The target was the sulfhydryl light chain of the freshwater mussel family Unionidae, possibly one domain of the full protein. Its binding site was a mostly helical, hydrophobic surface bordered by glutamates.

Target sequence: MAEQLTEDQIGEFYEAFRYFDKNDEGYVAVSDLRAAMRAMGQNPTDTELQDMMEELQVAPDDDEGIRFQDFLKIVSRKLNDQDSEEELREAFRVFDKDGNGNISAAELRQAMINLGEHLTDEEVNTMIQEADVDGDGQVNYEEFINAMIEAR

Starting minibinder, 71 residues: RSKKSRKIVRFVWAFIAILALAEQFGVDDPEDIEEFREKLERKDGTIEDFAEVVFDFMDVAKERKEKRKKR

Structure prediction before any mutation:
């Protein structure tokens, strides 16, 4: 689901951008970047903000600021990454019949049977041991999803 | 722990992700799944390599679903 931004979404982002463009010069101060992102429905971490500044080649104290087109490019990419994370999480919910964010060994075995793949009990147990950081017999697929997204 | 064992587990997780995406998006052509299994087998076993294959498959699966909506 690598969707393009709709005209309505672009308009909403532009209105948020203009709120922070106090002198109507077409720029938002770097110091306002977090607040501008939140106005667009985003909640970036400090690490995400730092990555954005590096991509835009701006310093935290840069007086020049951020233009709408650059801002739009960053937001569009972040939304695409969020869509990919959600789609992957939805796919894993096929195996998570309890809806608790974890896959037990039994649920994983049944999913393998339903998909027609043949893994031995030893192979399944090995996979669970590698993924089960807490040793409770439950496999949290969120950690695998996060590793995949971070690797992207 | 064996470094070879970790590669096998990552491969299995990546392949399960592909199978899950195929189920979610209605990809049932065995050739599509086999193509991406072969792509996983060519990789060096890093999470980065497997992520590339999984997300490429997601794009293909989404495209196939959109085609079915056209009539």
């Amino acid at each position: 689901m690598a969707e393009q931004l709709t005209e309505d979404q672009i308009g909403e982002f532009y209105e948020a951008f203009r709120y922070f463009d106090k002198n109507d010069e077409g720029y938002v101060a770097v110091s306002d970047l977090r607040a501008a992102m939140r106005a667009m429905g985003q909640n970036p971490t400090d690490t995400e903000l730092q990555d954005m500044m590096e991509e835009l080649q701006v310093a935290p104290d840069d007086d020049e600021g951020i233009r709408f087109q650059d801002f739009l490019k960053i937001v569009s990419r972040k939304l695409n990454d969020q869509d990919s994370e959600e789609e992957l999480r939805e796919a894993f919910r096929v195996f998570d019949k309890d809806g608790n964010g974890n896959i037990s060994a039994a649920e994983l075995r049944q999913a393998m049977i339903n998909l027609g793949e043949h893994l031995t009990d030893e192979e399944v147990n090995t996979m669970i041991q590698e993924a089960d950081v807490d040793g409770d017999g439950q496999v949290n697929y969120e950690e695998f999803i996060n590793a995949m997204i971070e690797a992207r | 722990r064996s470094k070879k064992s970790r590669k096998i587990v990552r491969f299995v997780w990546a392949f399960i992700a592909i199978l899950a995406l195929a189920e979610q998006f209605g990809v049932d052509d065995p050739e599509d799944i086999e193509e991406f299994r072969e792509k996983l087998e060519r990789k060096d076993g890093t999470i980065e390599d497997f992520a590339e294959v999984v997300f490429d498959f997601m794009d293909v699966a989404k495209e196939r679903k959109e085609k079915r909506k056209k009539r």

The binder's first helix set W13, I16 and A20 against target residues including F92, F95, M127 and F144, while its third brought F55 to the target's L88 and I149. All structures and changes in binding came from computation, not measurement. Each candidate was made from the incumbent, the best design so far, and compared with it.

## Candidate 1

M58→L + E66→R strengthened predicted binding and became the incumbent. On the third helix, leucine kept methionine's contacts with target S84 and E87 but lost L88, while position 66 had no steady partner either way. Farther off, binder I8 gained target E123 and T126. These contacts did not clearly explain the improvement.

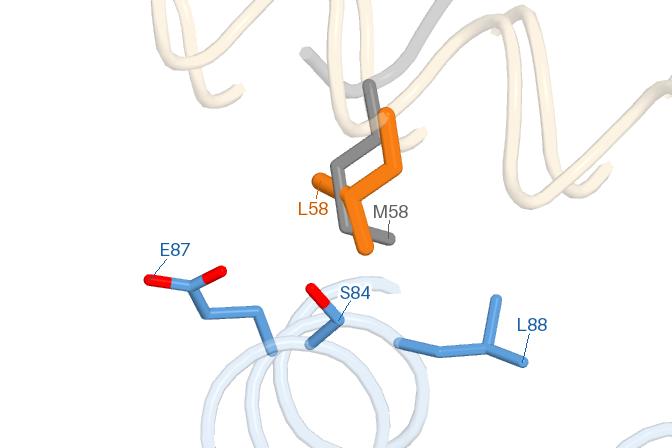
M58→L beside target S84, E87 and L88, with the old side chain gray, the new one orange and target residues blue. Each close-up shows one of several predicted models, with close polar atoms joined by dashes; only those that persist from model to model count as bonds in the text.

## Candidate 2

I8→R + F11→R + L58→I left predicted binding about the same, so the incumbent stayed. Binder I8 and F11 had rested on the acidic patch around target E123, but neither arginine found a lasting partner despite its complementary charge. Isoleucine at 58 retained only target S84.

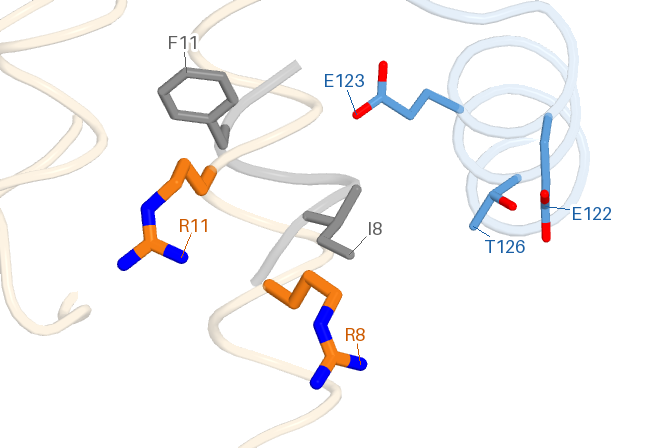
I8→R + F11→R near target E122, E123 and T126.

## Candidate 3

With L21→K + K62→H, predicted binding was far weaker, and the binder could not be placed reliably. Its L21 had lain against target L88 and A91, and its K62 had hydrogen-bonded to N80 and formed a salt bridge with E87. Putting a charge among nonpolar groups was a plausible cost, though the two replacements were not separated.

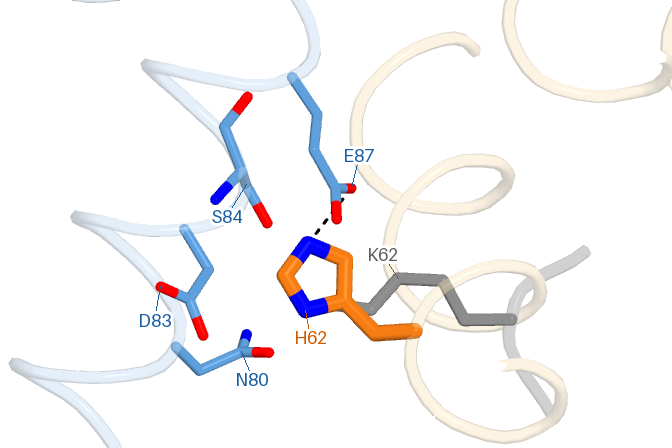
K62→H near target N80, D83, S84 and E87.

## Candidate 4

A20→L + I47→L + F55→V weakened predicted binding greatly, leaving no trustworthy complex. Three hydrophobic contact areas changed together: binder A20 had met target A91 and F95, I47 the stretch from F144 to A151, and F55 the surface around L88. Valine may have been too small to stand in for the ring.

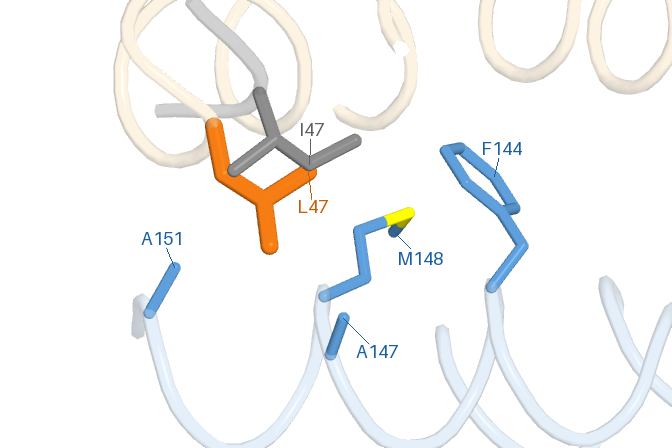
I47→L beside target F144, A147, M148 and A151.

## Candidate 5

Predicted binding was much weaker after V9→L + F25→P + R37→G + A51→E, and no dependable arrangement emerged. In the incumbent, V9 had touched target M127 and E130, and F25 target E87. Proline and glycine could have destabilized their helices, glycine could not keep R37's salt bridge to target E123, and glutamate introduced charge where alanine had met target M148.

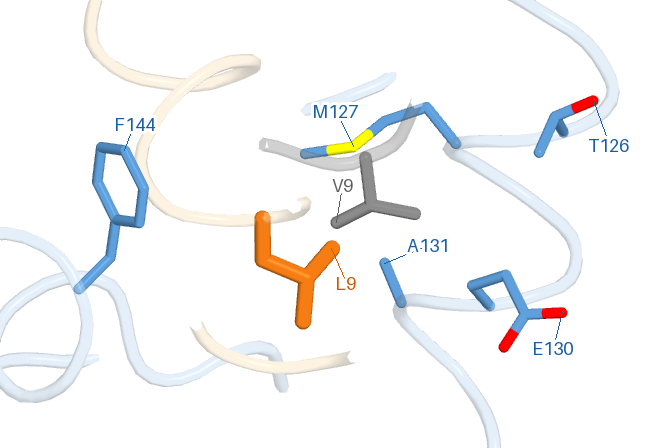
V9→L, laid onto the incumbent's pose, near target M127, E130 and A131.

## Candidate 6

S5→A + W13→Q + K70→R gave weaker predicted binding. Tryptophan had spanned target F92, M127, V139, Y141 and F144, whereas glutamine reached only F144, and the binder shifted. Since binder positions 5 and 70 made little or no contact, a polar amide in this hydrophobic pocket was the likeliest cause.

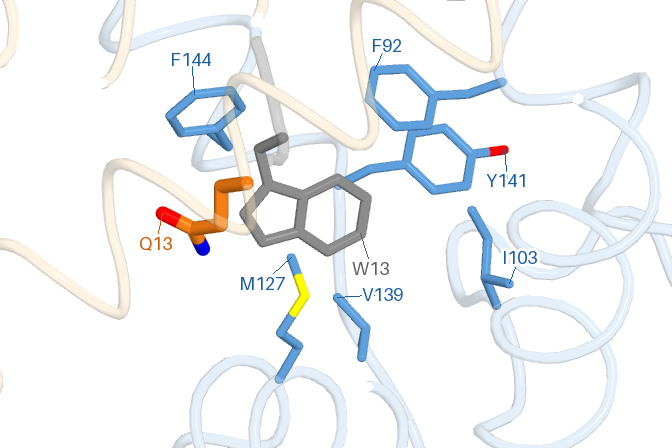
W13→Q among target F92, M127, V139, Y141 and F144.

## Candidate 7

F15→M + E48→K + F55→M + L58→P made predicted binding far weaker. The binder's placement became uncertain, obscuring what happened to its former contacts, including F15 on target H118 and L119 and E48 on target A151. Losing two aromatic rings probably hurt packing, and proline, which lacks a backbone amide hydrogen, may have disrupted the third helix.

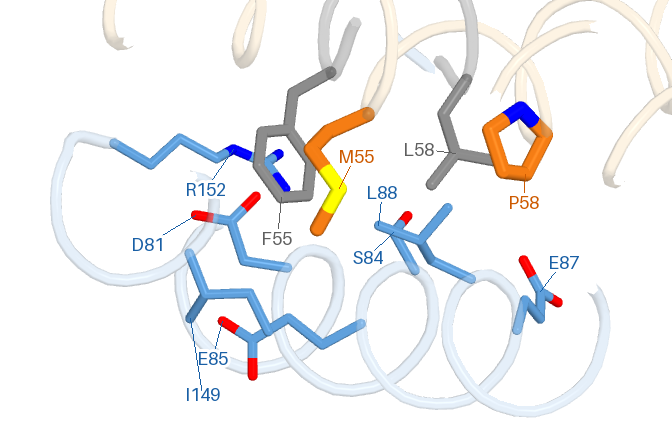
F55→M + L58→P near target S84, E87, L88, I149 and R152.

## Candidate 8

Predicted binding was essentially unchanged by L19→V + Q24→M, and neither was kept. Valine added target F95, A111 and M112 to the existing L115 contact. Methionine gave up glutamine's hydrogen bond to the backbone of target A91 and lay along E87, E90 and A91. Touching more residues brought no net benefit here.

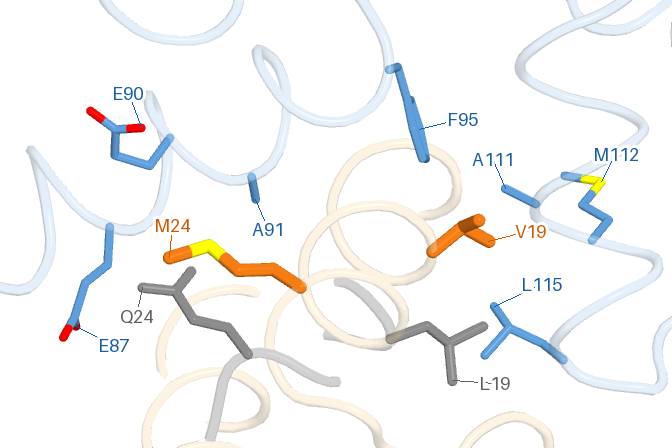
L19→V + Q24→M beside target E87, A91, F95, M112 and L115.

## Candidate 9

K4→Y + V9→I + F15→Y + F55→L led to much weaker predicted binding. Position 4 lost its salt bridge to target E122, position 15 moved from target H118 and L119 to L115, and isoleucine at 9 added target A131. Leucine at 55 held only target R152, giving up S84, L88 and I149, which again suggested that the ring mattered.

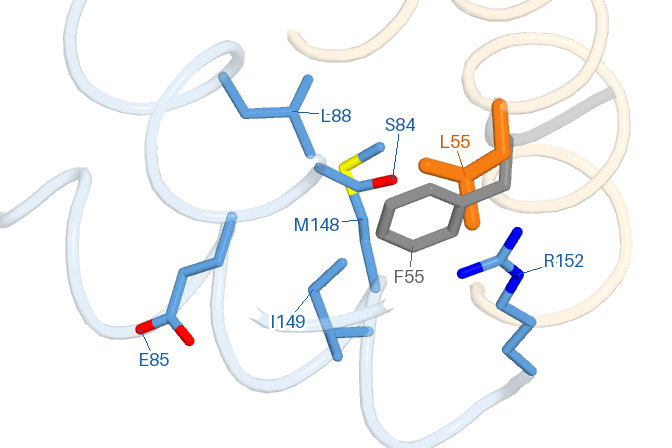
F55→L near target S84, L88, I149 and R152.

## Candidate 10

With V12→A + A20→L + E48→R, predicted binding was stronger, and all three were carried forward. Leucine at 20 kept target A91 and F95 and added F92 and L115, plausibly filling space that alanine had left empty. Alanine at 12 exchanged target E123 for L119, while arginine at 48 only grazed target A151. A20→L had also appeared in candidate 4, a reminder that a poor combination need not condemn each member.

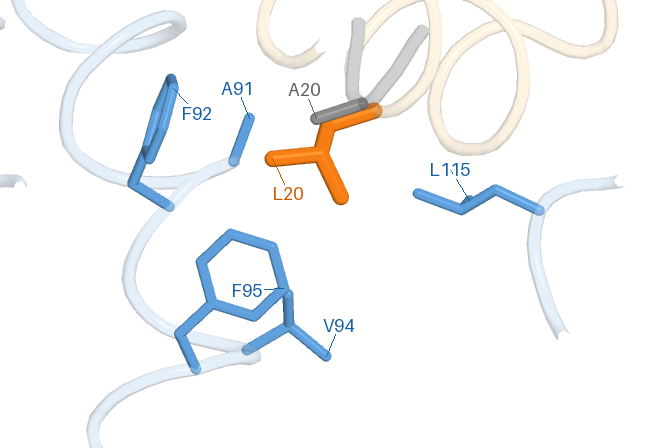
A20→L among target A91, F92, F95 and L115.

## Candidate 11

V9→S + R10→Y + W13→L made little difference to predicted binding and was set aside. The binder shifted, with serine hydrogen-bonding to the backbone of target E130, tyrosine resting on F144, and leucine meeting A131 and F144. Tryptophan's wider reach thus seemed dispensable, at least with a nonpolar substitute and these neighbours.

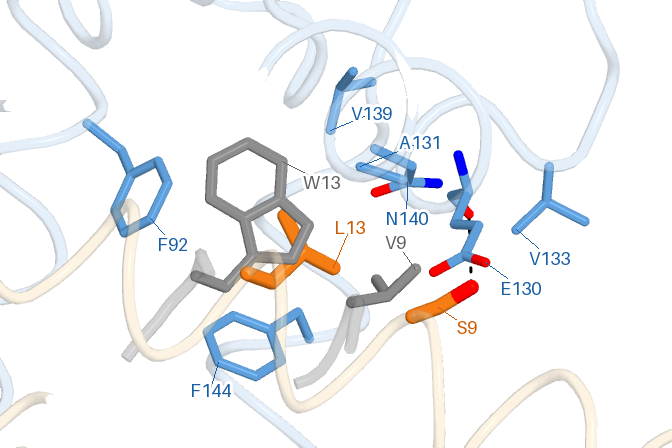
V9→S + W13→L near target F92, E130, A131 and F144.

## Candidate 12

Predicted binding weakened with I8→R + L20→F + A51→K + K65→Y. Arginine paired with target E123, phenylalanine added target A111, and lysine hydrogen-bonded to the backbone of target I149 and A151, while tyrosine found no steady partner. The bulkier residues at 20 and 51 may have crowded the interface, since binder Q24 lost its bond to target E87 and F55 lost target R152.

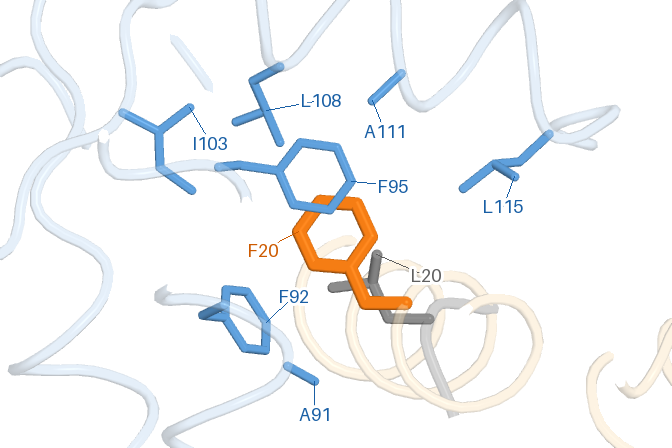
L20→F among target A91, F92, F95, A111 and L115.

## Candidate 13

S5→E + I8→R + W13→L + Q24→R produced stronger predicted binding and a new incumbent. Position 5 let go of target E130, and arginine at 8 formed a salt bridge there instead, leaving target E123 and T126. Arginine at 24 turned a hydrogen bond with target E87 into a salt bridge and lay against E90 and A91. Leucine at 13 again met target A131 and F144. Charge pairing at both ends of the helix plausibly helped, though no replacement was tested alone.

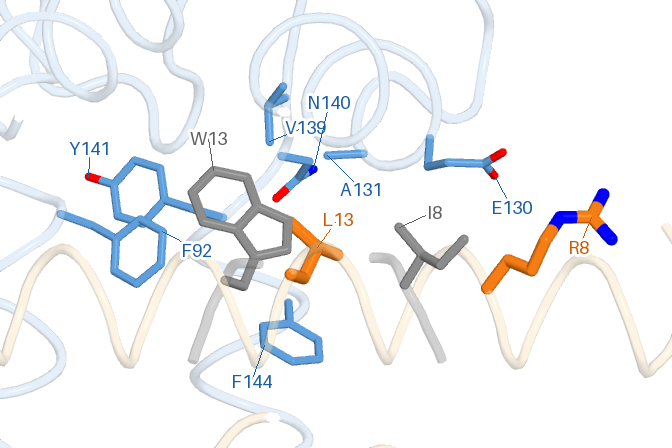
I8→R + W13→L near target E130, A131, V139 and F144.

## Candidate 14

After A14→Y + F55→L, predicted binding was far weaker, with no reliably placed complex. Binder A14 had only brushed target F144, and tyrosine may not have fitted there. Leucine also removed the ring that had covered target S84, E85, L88 and R152.

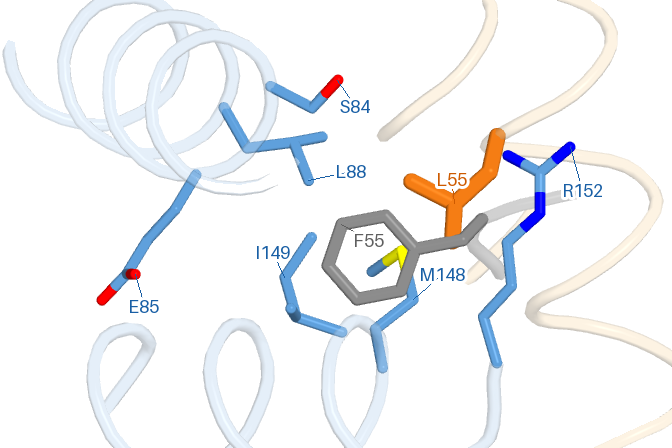
F55→L beside target S84, E85, L88 and R152.

## Candidate 15

F15→Y + R24→H weakened predicted binding. Tyrosine kept target M127 and gained M112 and a hydrogen bond to E117. Histidine, shorter than arginine and mostly neutral, stayed on target E90 and A91 but lost the E87 salt bridge, a possible source of the decline.

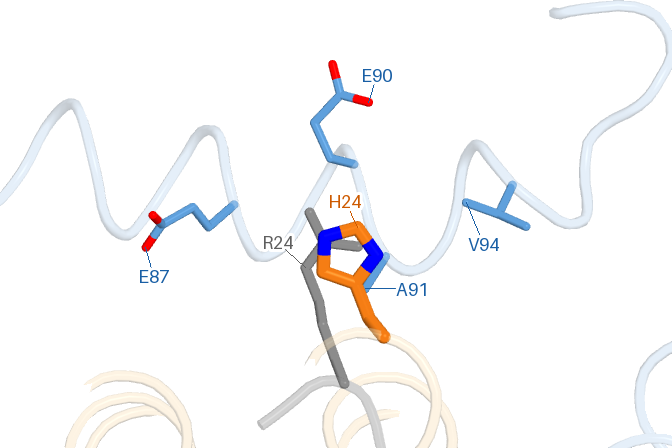
R24→H near target E87, E90, A91 and V94.

## Candidate 16

R1→L + L13→S + A14→H + E23→M left predicted binding much weaker. Position 1 lost its packing and backbone hydrogen bond with target V133, and serine at 13 kept target F144 but lost A131. Histidine reached target F144 and M148, while position 23 stayed on target L115. As in candidate 6, a polar residue at 13 probably suited the pocket poorly.

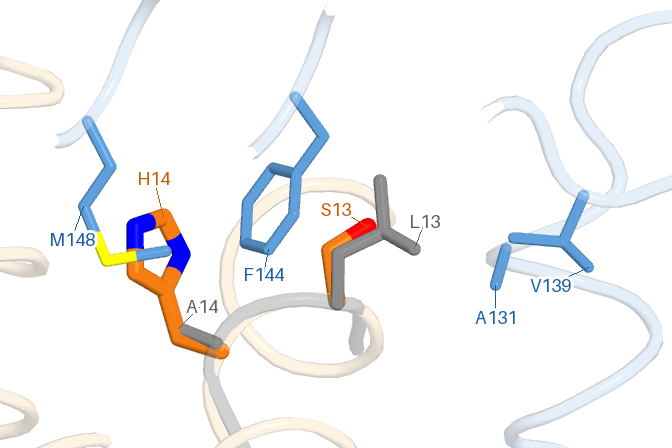
L13→S + A14→H near target A131, V139, F144 and M148.

## The resulting design

Candidate 13 was the best overall, with far stronger predicted binding than the start and a confidently modelled interface. It carried S5→E + I8→R + V12→A + W13→L + A20→L + Q24→R + E48→R + M58→L + E66→R.

Final sequence: RSKKERKRVRFALAFIAILLLAERFGVDDPEDIEEFREKLERKDGTIRDFAEVVFDFLDVAKERKRKRKKR

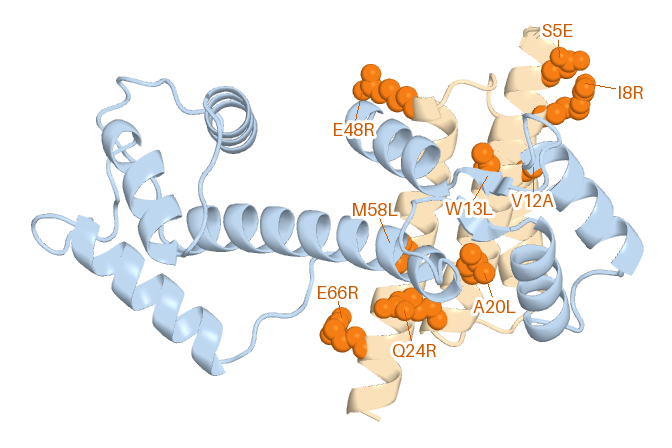
The whole final complex, with the target pale blue, the binder pale orange and side chains that differ from the start as orange spheres.

The predictions favored a nonpolar face on the binder's first helix, with I16, L19, L20 and L21 covering target L88, F92, F95, L108, M112 and M127. Position 12 could be small, and position 13 accepted tryptophan or leucine. Arginines at 8 and 24 flanked this face and paired with target E130 and E87. On the third helix, I47, A51 and V54 gathered around target M148, and K62 made polar contacts with target N80, D83 and S84. Phenylalanine looked especially important at 55, since every candidate replacing it had far weaker predicted binding, although always alongside other replacements.

With the same caveat, the predictions argued against polar or charged residues at binder positions 13, 21 and 51, bulky rings at 14 and 20, replacing F15, and proline within the helices. They favored intact helices with snug hydrophobic packing, and positive charges placed where they could reach the target's acidic rim.